# Editing a minibinder against a DUF1795 domain-containing protein

The target is a DUF1795 domain-containing protein from a Flavobacteriaceae bacterium.

Target sequence: MKTINLNNIIQFQIPENWISEQDEDFTLFYEDSPDSATLRVQTLLFSVQNIEQIIQQKLAESSTIALENGLPCAFKREQSKENGETLEIDFWDITIPISDTQIAICCFSYTILAEQASQEHFIQEREMINHAICHADFFQAK

Starting design, the first template: MQDLSPRQYQIAYHWLPPDQREALLREVREAVAAKGGDATPRERAVLASLEEYAARLAGMTPSEQRLLGMKLRR

Here is the predicted structure of the unmutated complex.
Amino acid sequence: MKTINLNNIIQFQIPENWISEQDEDFTLFYEDSPDSATLRVQTLLFSVQNIEQIIQQKLAESSTIALENGLPCAFKREQSKENGETLEIDFWDITIPISDTQIAICCFSYTILAEQASQEHFIQEREMINHAICHADFFQAK
Amino acid sequence: MQDLSPRQYQIAYHWLPPDQREALLREVREAVAAKGGDATPRERAVLASLEEYAARLAGMTPSEQRLLGMKLRR
Repeated sequence: MKTINLNNIIQFQIPENWISEQDEDFTLFYEDSPDSATLRVQTLLFSVQNIEQIIQQKLAESSTIALENGLPCAFKREQSKENGETLEIDFWDITIPISDTQIAICCFSYTILAEQASQEHFIQEREMINHAICHADFFQAK
Repeated sequence: MQDLSPRQYQIAYHWLPPDQREALLREVREAVAAKGGDATPRERAVLASLEEYAARLAGMTPSEQRLLGMKLRR
């Protein structure tokens, strides 16, 4: 496992043999193999008027899963059709209070073909990614 | 105005609870208005993009909004 730090906002673990690649708004992570799936991560930092209200609302959402650090994380699994293929996409949306006026969101998405969802390799990757997110370290400036 | 691209503003807008989206849009509107003719093409593009996105969301069902939000992040 190796440690990934994104913008001094989040730190998490990925397999040593995974490639990381920066693409405009996203950081991509994937195994160096011809049939690998891609984990995409985006962080956005922006100012809001009521951080406490947003955190409380996000914590109360029914899609919220437990992170070790107690921050709100919404998890969703959705399907999308693109170019005659059905994709299955996992989303983790994490909300991080950075200061009195700034919040960060950290959006993870992991995409496979729907037909791959029953394959043990991808089942194990999904479990590993979820574990890494649930145990991630988040850097709050305040 | 915050240091966000037009797409990043749409993502932030969509992510915010519905009752707080107005504040983000107002912030952008006021920033561009305050600059008037000194607003850059990028700043004007951010406002136009965000207003169009907000209007589009207002005309959608919750299910349609969810699909659109997924496409922004993909």

Every structure and every binding outcome below is computed; none has been measured.

## Round 1: arginine in place of Leu16, isoleucine in place of Met70

Q: Leu16 sits in the loop after the binder's first helix, and Met70 in its fourth helix. What happens when both edits are made together?

A: The pair is predicted to be strongly damaging, so the template stays as it is. There, Leu16 packs against the target's Phe46, and Met70 against the target's Glu78 and Phe91. With the edits, the model settles on no dependable placement, so new contacts can't be read. Arginine may put charge where an aromatic ring prefers a greasy partner, but the pair doesn't show which edit matters.

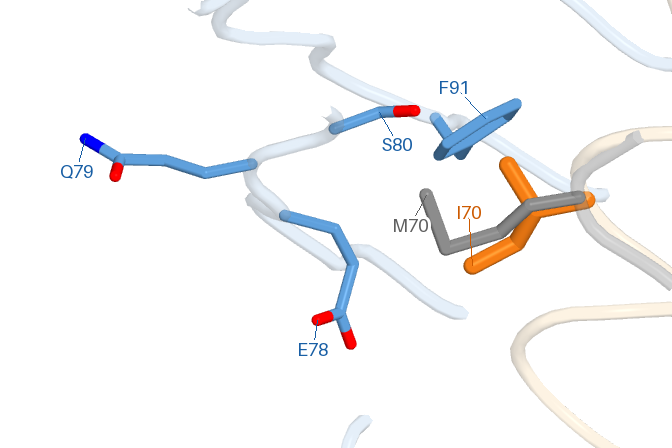
Isoleucine in place of Met70, laid onto the earlier design's pose, with the target's Glu78, Gln79, Ser80 and Phe91; the old side chain is gray, the new one orange and the target's residues blue. The close-ups each come from a single predicted structure, whose polar contacts are dashed; the description keeps to bonds found in a majority of the models.

## Round 2: isoleucine in place of Trp15, isoleucine in place of Val32, arginine in place of Met70

Q: Trp15 lies near the end of helix 1, Val32 in helix 2 and Met70 in helix 4. How does this trio compare with the template?

A: It is predicted to be damaging and is not kept. Trp15 covers the target's Phe46, Ile54, Lys58, Thr95, Ile103 and Ile105, and its backbone hydrogen-bonds to Lys58. Ile15 keeps only Ile105, probably because it is much smaller. Position 32 meets nothing before or after. Arg70 still touches Glu78 and Phe91 and adds a salt bridge to Glu78, but the edits can't be judged separately.

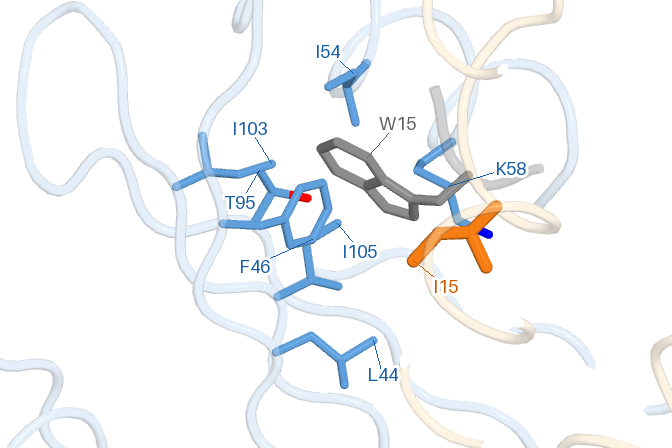
Isoleucine in place of Trp15, with the target's Leu44, Phe46, Ile54, Lys58, Thr95, Ile103 and Ile105.

## Round 3: tyrosine in place of Met70, leucine in place of Arg73

Q: Arg73 is in the tail just past helix 4, close to Met70. Can both take these new side chains?

A: Together they are predicted to be tolerated, with no real change, and the template stands. Tyr70 gives up Glu78 but packs on the target's Ile89, Phe91 and Ser109 and hydrogen-bonds to Thr111. Leu73 loses Phe91 and a salt bridge to Asp93, and touches Gln42 and Cys107 instead. Perhaps the tyrosine's new contacts offset the lost charge pair.

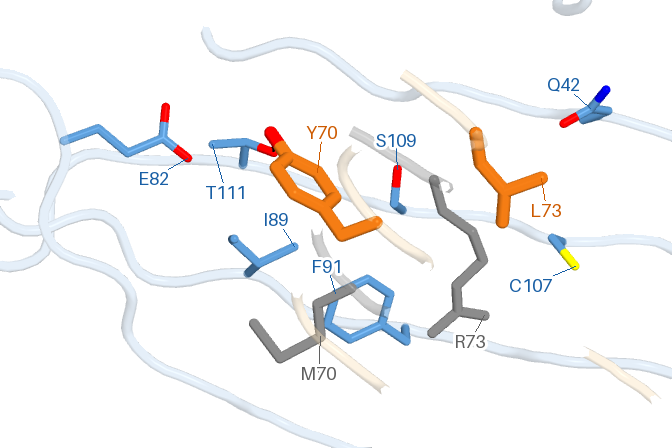
Tyrosine in place of Met70 and leucine in place of Arg73, with the target's Gln42, Glu82, Ile89, Phe91, Cys107, Ser109 and Thr111.

## Round 4: arginine in place of Gln8

Q: Gln8 sits in helix 1. What does a longer, positively charged side chain do there?

A: This single edit is predicted to be strongly damaging, and Gln8 stays. In the template it packs against the target's Leu44. With Arg8 the model gives no trustworthy placement, so its contacts are unknown. A plausible reason is that a full charge is poorly matched to a greasy leucine.

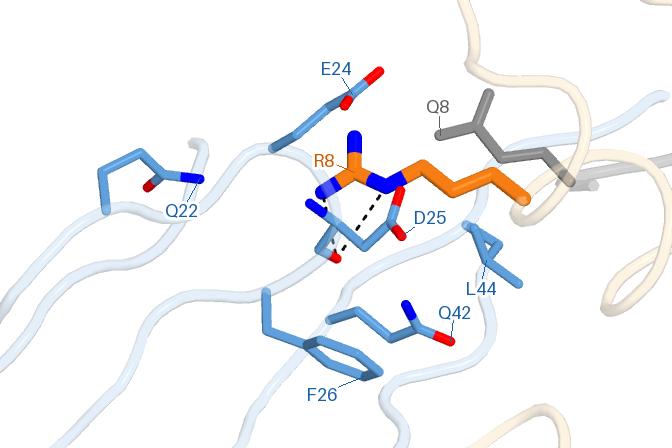
Arginine in place of Gln8, with the target's Gln22, Glu24, Asp25, Phe26, Gln42 and Leu44.

## Round 5: arginine in place of Met70

Q: Round 2 includes this helix 4 edit among others. What does it do alone?

A: Alone, it is predicted to be damaging, and Met70 remains in the template. Arg70 still packs on the target's Glu78 and Phe91 and gains a salt bridge to Glu78. It also comes close to Lys76, which carries the same positive charge. That repulsion, with the loss of a greasy side chain, may outweigh the new salt bridge.

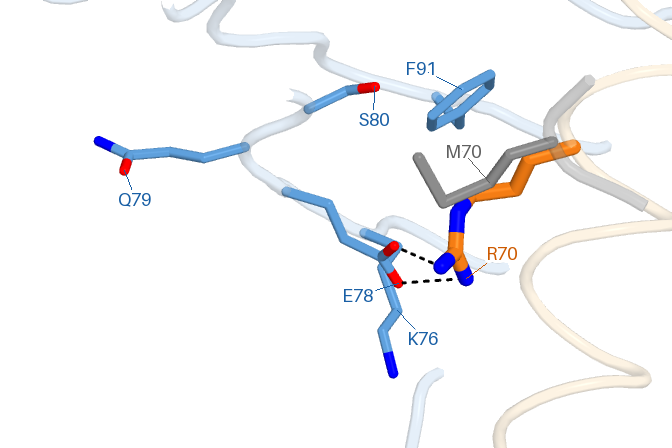
Arginine in place of Met70, with the target's Lys76, Glu78, Gln79, Ser80 and Phe91.

## Round 6: histidine in place of Gln2, aspartate in place of Gln8, histidine in place of Ile11

Q: Gln2 is in the opening loop, while Gln8 and Ile11 are in helix 1. How does the design fare when all three change?

A: The trio is predicted to be strongly damaging, and none of it is carried forward. In the template, Gln2 packs on the target's Phe46 and Ser47, and its side chain hydrogen-bonds to the backbone of Ser47. Gln8 and Ile11 both rest on Leu44. No reliable placement emerges for the edited design. More polar or charged groups facing Leu44 may be part of the cost, though no edit is isolated.

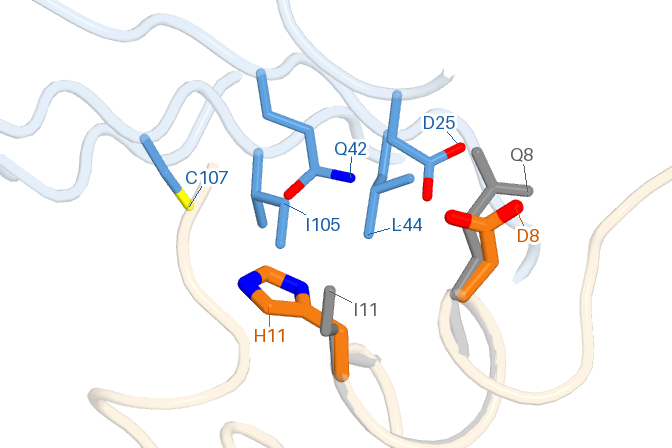
Histidine in place of Ile11 and aspartate in place of Gln8, laid onto the earlier design's pose, with the target's Asp25, Gln42, Leu44, Ile105 and Cys107.

## Round 7: valine in place of Leu4, histidine in place of Leu16

Q: Both positions are in loops, one before helix 1 and one after it. Does the template accept the pair?

A: The prediction is damaging, and both leucines stay. Leu4 only grazes the target's Leu45 and Phe46, whereas Val4 packs on Leu44. His16 still meets Phe46, as Leu16 does. Ser5, Arg7 and Gln8 gain contacts with Asp25, but Gln2 loses its contacts with Phe46 and Ser47, including the hydrogen bond. That loss may explain the result.

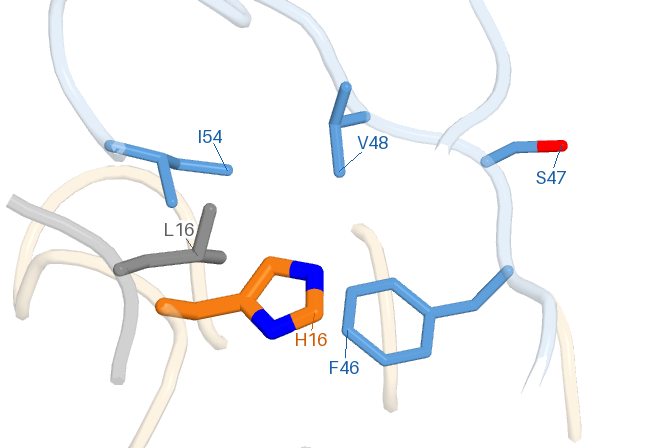
Histidine in place of Leu16, with the target's Phe46, Ser47, Val48 and Ile54.

## Round 8: valine in place of Leu16, lysine in place of Arg74

Q: Arg74 is the binder's last residue. What comes of changing it along with Leu16?

A: The two edits are predicted to be tolerated, about level with the template, which is kept. Val16 still packs on the target's Phe46. Arg74 makes only slight contact with Arg40, Glu82 and Thr111, while Lys74 forms a salt bridge to Glu82. Trp15 also shifts, losing Ile54 and Ile103 but gaining Asp93, Ile94 and a hydrogen bond to Thr95. These gains and losses may roughly cancel.

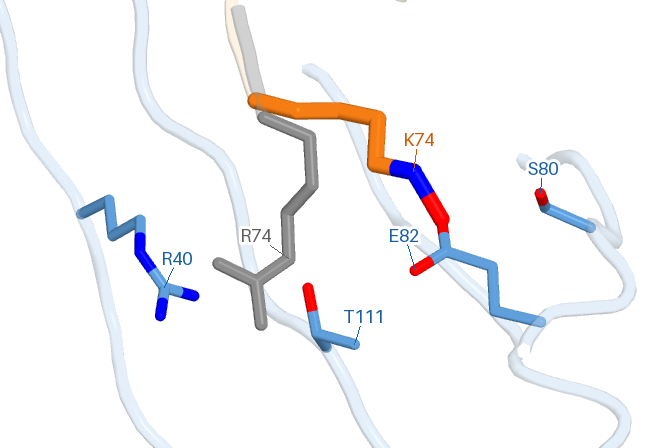
Lysine in place of Arg74, with the target's Arg40, Ser80, Glu82 and Thr111.

## Round 9: phenylalanine in place of Leu24

Q: Leu24 is in helix 2 and makes no lasting contact with the target. What does a larger, aromatic side chain do?

A: It is predicted to be advantageous, and Phe24 joins the template. The new ring packs on the target's Phe46, which Leu24 does not reach. Ser5 also gains a hydrogen bond to Asp25, and Gln8 packs on that residue. Since this is the only edit, the credit is its own; the added size and aromatic character are the likely reason.

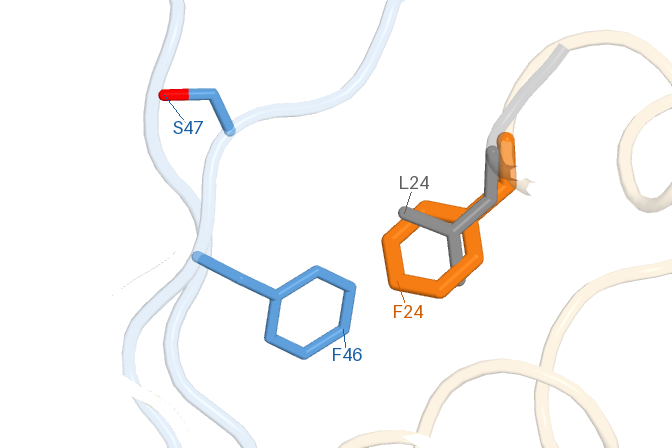
Phenylalanine in place of Leu24, with the target's Phe46 and Ser47.

## Round 10: leucine in place of Phe24, isoleucine in place of Glu27, tyrosine in place of Met70

Q: Two edits are in helix 2, one of them restoring the original Leu24; the third is in helix 4. Where does this leave the design?

A: Much worse off: the trio is predicted to be strongly damaging, and the template keeps Phe24, Glu27 and Met70. Leu24 loses the target's Phe46. Ile27 loses a hydrogen bond to Gln49, which its greasy side chain can't replace. Tyr70 packs on Ile89 and Phe91, without the Thr111 hydrogen bond seen in round 3. The blame can't be divided.

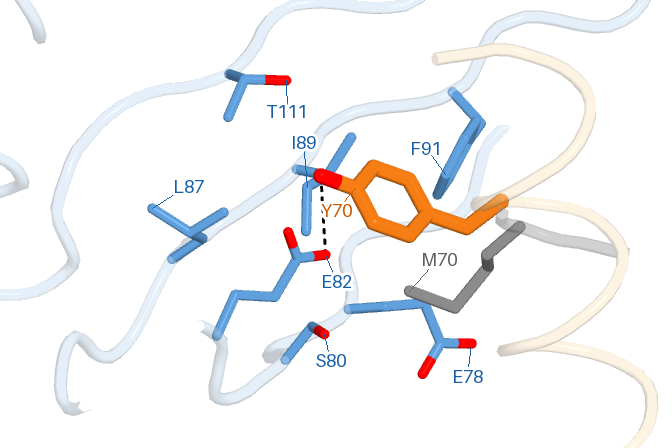
Tyrosine in place of Met70, with the target's Glu78, Ser80, Glu82, Leu87, Ile89, Phe91 and Thr111.

## Round 11: phenylalanine in place of Asp3, leucine in place of Trp15, aspartate in place of Arg74

Q: These edits fall in the opening loop, helix 1 and the tail. How do they act together?

A: As a set they are predicted to be strongly damaging, and all three are dropped. Position 3 has no lasting contact either way. Leu15 keeps the backbone hydrogen bond to the target's Lys58 but packs only on Ile105. Arg74 pairs with Glu82 in the template; Asp74 pairs with Arg40 and sits near Glu82, a like charge. Lost coverage at 15 and repulsion at 74 are both plausible causes.

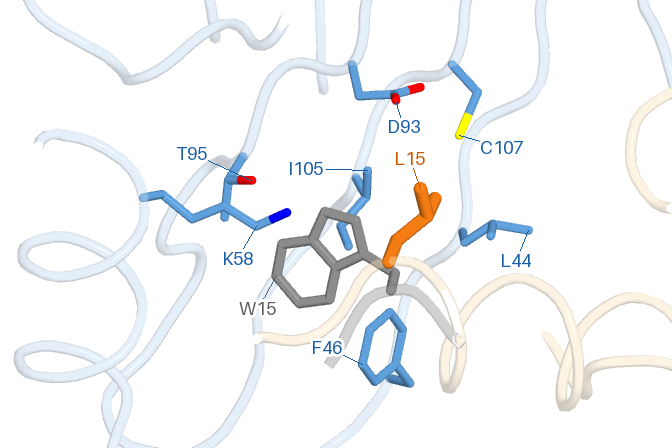
Leucine in place of Trp15, with the target's Leu44, Phe46, Lys58, Asp93, Thr95, Ile105 and Cys107.

## Round 12: phenylalanine in place of Trp15, alanine in place of Arg66, arginine in place of Met70

Q: Here one aromatic replaces another in helix 1, while two helix 4 residues change. What is the result?

A: The trio is predicted to be damaging and goes no further. Phe15 keeps every listed contact of Trp15, including the backbone hydrogen bond to the target's Lys58. Ala66 loses a salt bridge to Glu78. Arg70 makes one there but again sits near Lys76. Arginine at 70 is damaging alone in round 5, so it may account for much of this; Phe15 remains unjudged.

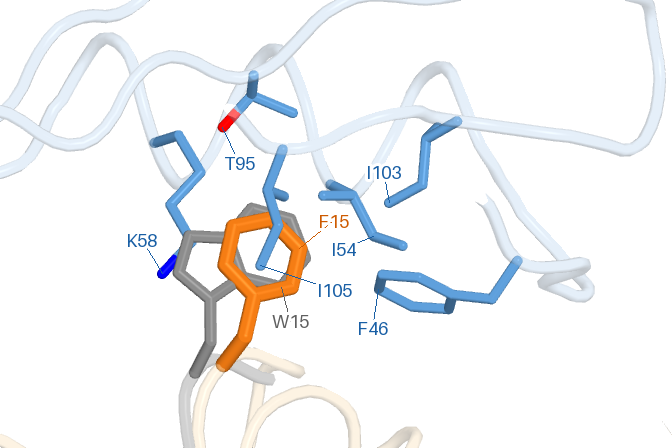
Phenylalanine in place of Trp15, with the target's Phe46, Ile54, Lys58, Thr95, Ile103 and Ile105.

## Round 13: isoleucine in place of Leu16

Q: The two side chains are equally greasy and differ only in shape. Does the loop after helix 1 notice?

A: It does: the edit is predicted to be damaging, and Leu16 stays. In the current template Leu16 lightly touches the target's Phe46, Val48 and Ile54, while Ile16 packs more firmly on Phe46 alone. The contacts don't clearly explain the drop.

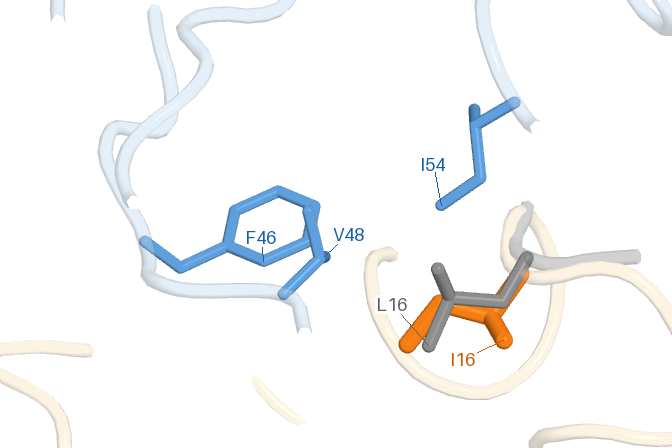
Isoleucine in place of Leu16, with the target's Phe46, Val48 and Ile54.

## Round 14: leucine in place of Ser5, phenylalanine in place of Gln8, threonine in place of Ile11

Q: Ser5 is just ahead of helix 1, which holds the other two. What does changing all three do?

A: Strongly damaging is the prediction, and the template is unchanged. It has Ser5 hydrogen-bonded to the target's Asp25, Gln8 against Asp25 and Leu44, and Ile11 on Leu44. The edited design has no dependable placement. Leucine can't replace serine's hydrogen bond, which may contribute, but the three effects stay tangled.

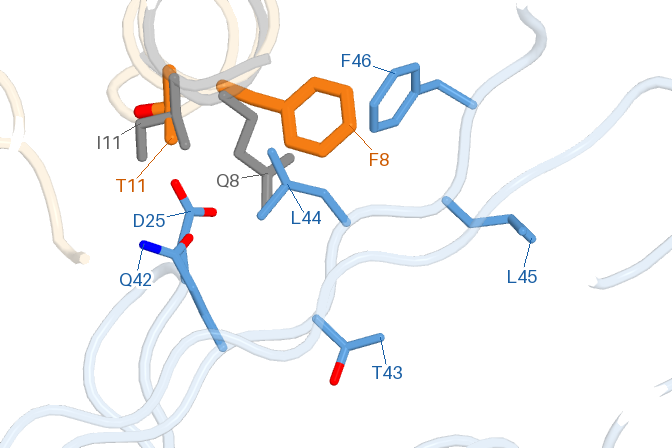
Phenylalanine in place of Gln8 and threonine in place of Ile11, laid onto the earlier design's pose, with the target's Asp25, Gln42, Thr43, Leu44, Leu45 and Phe46.

## Round 15: tyrosine in place of Trp15, phenylalanine in place of Arg74

Q: One edit swaps aromatics in helix 1; the other trades the tail's last charge for a ring. How do they do as a pair?

A: They are predicted to be advantageous, and both enter the template. Tyr15 packs on the target's Lys58, Asp93 and Ile105 and hydrogen-bonds to Thr95, with fewer packing partners than Trp15. Phe74 gives up the salt bridge to Glu82 but packs on Glu82, Ile89 and Phe91. A ring among greasy neighbors may help, though the credit is shared.

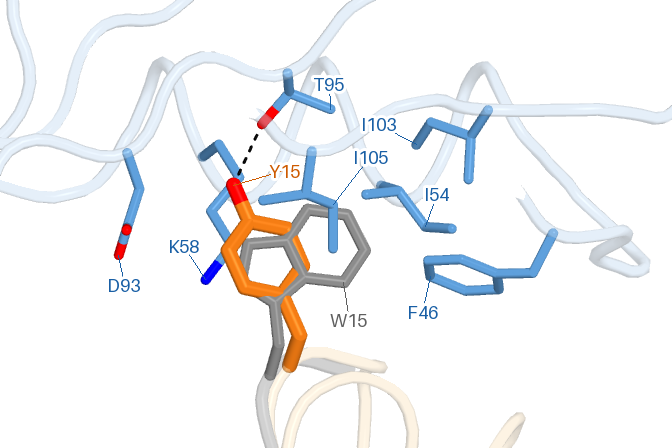
Tyrosine in place of Trp15, with the target's Phe46, Ile54, Lys58, Asp93, Thr95, Ile103 and Ile105.

## Round 16: glutamate in place of Ala55

Q: Ala55 is in helix 3, away from the target. Does a negative charge there matter?

A: Hardly: the edit is predicted to be tolerated, and the template keeps Ala55. Neither side chain contacts the target, which fits the lack of change.

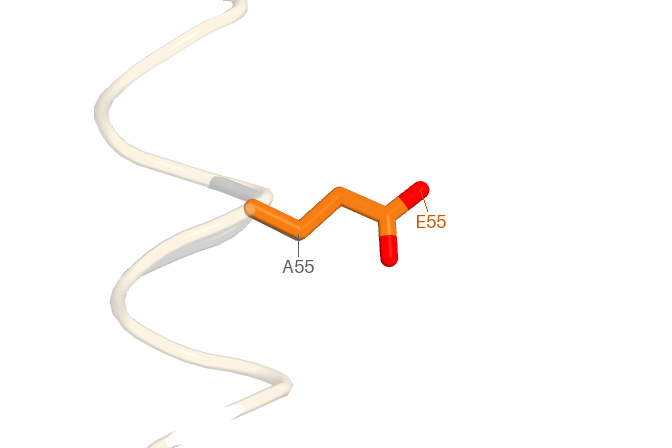
Glutamate in place of Ala55, with no target residue close enough to be drawn.

## Round 17: glutamate in place of Arg42, leucine in place of Arg73, arginine in place of Phe74

Q: Arg42 is in helix 3, facing away from the target; the others are in the tail, where Arg74 is a return to the original. What follows?

A: The set is predicted to be strongly damaging, and nothing is carried forward. Leu73 keeps the target's Cys107 but loses Phe91, the salt bridge to Asp93 and a backbone hydrogen bond to Ser109. Arg74 regains its salt bridge to Glu82 and still touches Ile89 and Phe91. Losing the charge pair with Asp93 may hurt, though leucine at 73 is tolerated beside Tyr70 in round 3.

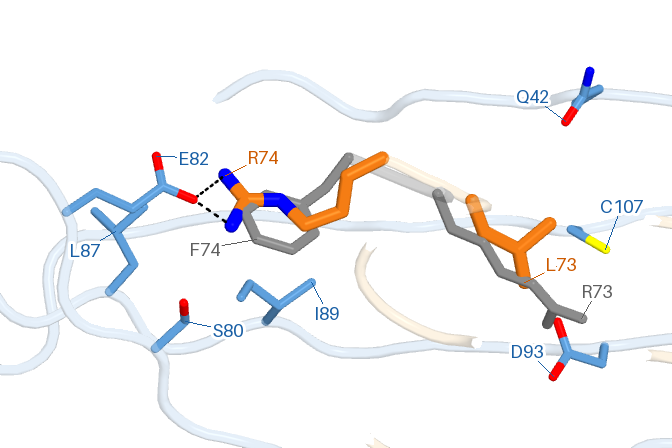
Arginine in place of Phe74 and leucine in place of Arg73, with the target's Gln42, Ser80, Glu82, Leu87, Ile89, Asp93 and Cys107.

## Round 18: glutamate in place of Leu4, methionine in place of Leu72

Q: Leu4 is in the opening loop and Leu72 in the tail. Can both be replaced?

A: Not according to the model, which predicts the pair to be strongly damaging; both leucines stay. Leu4 packs on the target's Leu44 and Phe46, and Leu72 lightly meets Phe26 and Gln42. The edited design has no reliable placement. A negative charge facing Leu44 and Phe46 is a likely problem, but the edits aren't separated.

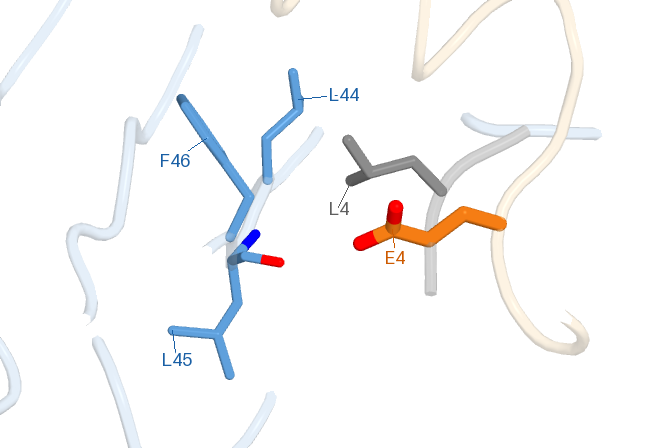
Glutamate in place of Leu4, laid onto the earlier design's pose, with the target's Leu44, Leu45 and Phe46.

## Round 19: glutamine in place of His14, glutamate in place of Arg42, glutamate in place of Ala45

Q: His14 is in helix 1, and the other two are in helix 3. None contacts the target, so can they matter?

A: They are predicted to be advantageous together, and all three join the template. None gains a contact of its own, but the binder's pose shifts. Arg7 now packs on the target's Asp25, Ile11 on Gln42 and Tyr15 on Phe46, while Gln2 loses Phe46, Leu4 loses Leu44 and Ser5 loses its hydrogen bond to Asp25. These mixed changes don't explain the gain.

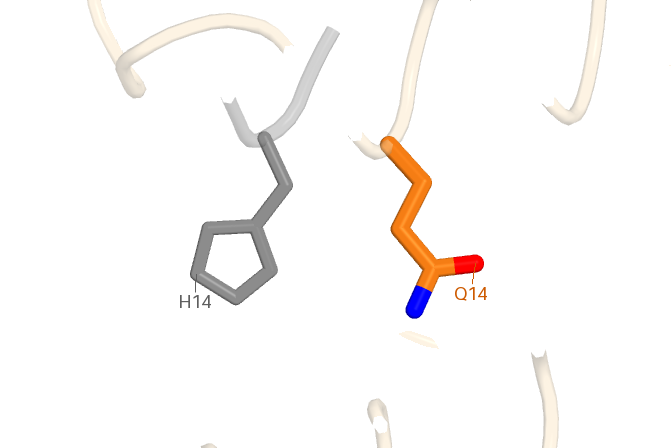
Glutamine in place of His14, with no target residue close enough to be drawn.

## The final design

The round 19 design is the overall best, predicted to be far better than the start. It carries Gln14, Tyr15, Phe24, Glu42, Glu45 and Phe74.

Final sequence: MQDLSPRQYQIAYQYLPPDQREAFLREVREAVAAKGGDATPEEREVLASLEEYAARLAGMTPSEQRLLGMKLRF

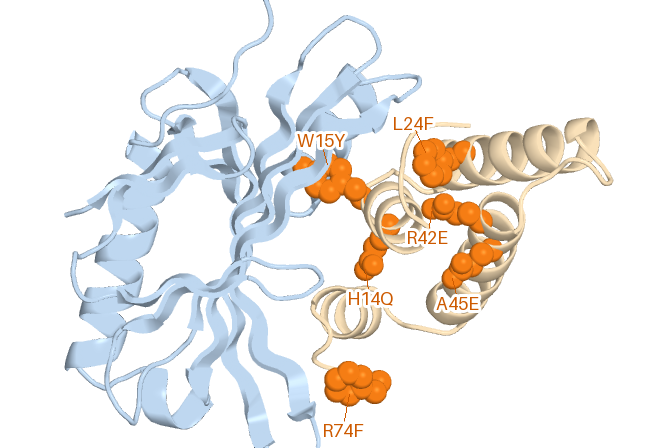
The whole final complex, with the target pale blue, the binder pale orange and the side chains that differ from the start shown as orange spheres.

## What this target wants from a binder

The predictions favor a greasy, partly aromatic patch over the target's Phe46, Leu44, Ile54 and Ile105, edged with polar and charged partners. Position 15 carries much of it: tyrosine does well, in company with Phe74, while isoleucine and leucine appear only in damaging sets. Leu4, Ile11 and Leu16 suit the same patch. At 16, isoleucine alone is damaging, and valine is tolerated alongside another edit.

Phenylalanine at 24 has the clearest single-edit support. Phe74 is promising but never tested alone, and neither ring shows a clear contact in the final model.

Gln8 is best left alone, since arginine there is strongly damaging by itself. Gln2, Gln20 and Glu27 suit hydrogen bonds to the target's Ser47, Gln53, Asn50 and Gln49. Positive side chains at 7, 66, 71 and 73 suit its acidic Asp25, Glu78, Glu24 and Glu82.

At 70, keep methionine: arginine is damaging alone, near Lys76, and tyrosine gives mixed results in combinations. Avoid charge against Leu44 and Phe46. Away from the interface, helix 3 accepts glutamate at 55, and glutamates at 42 and 45 belong to an advantageous set whose benefit remains unexplained.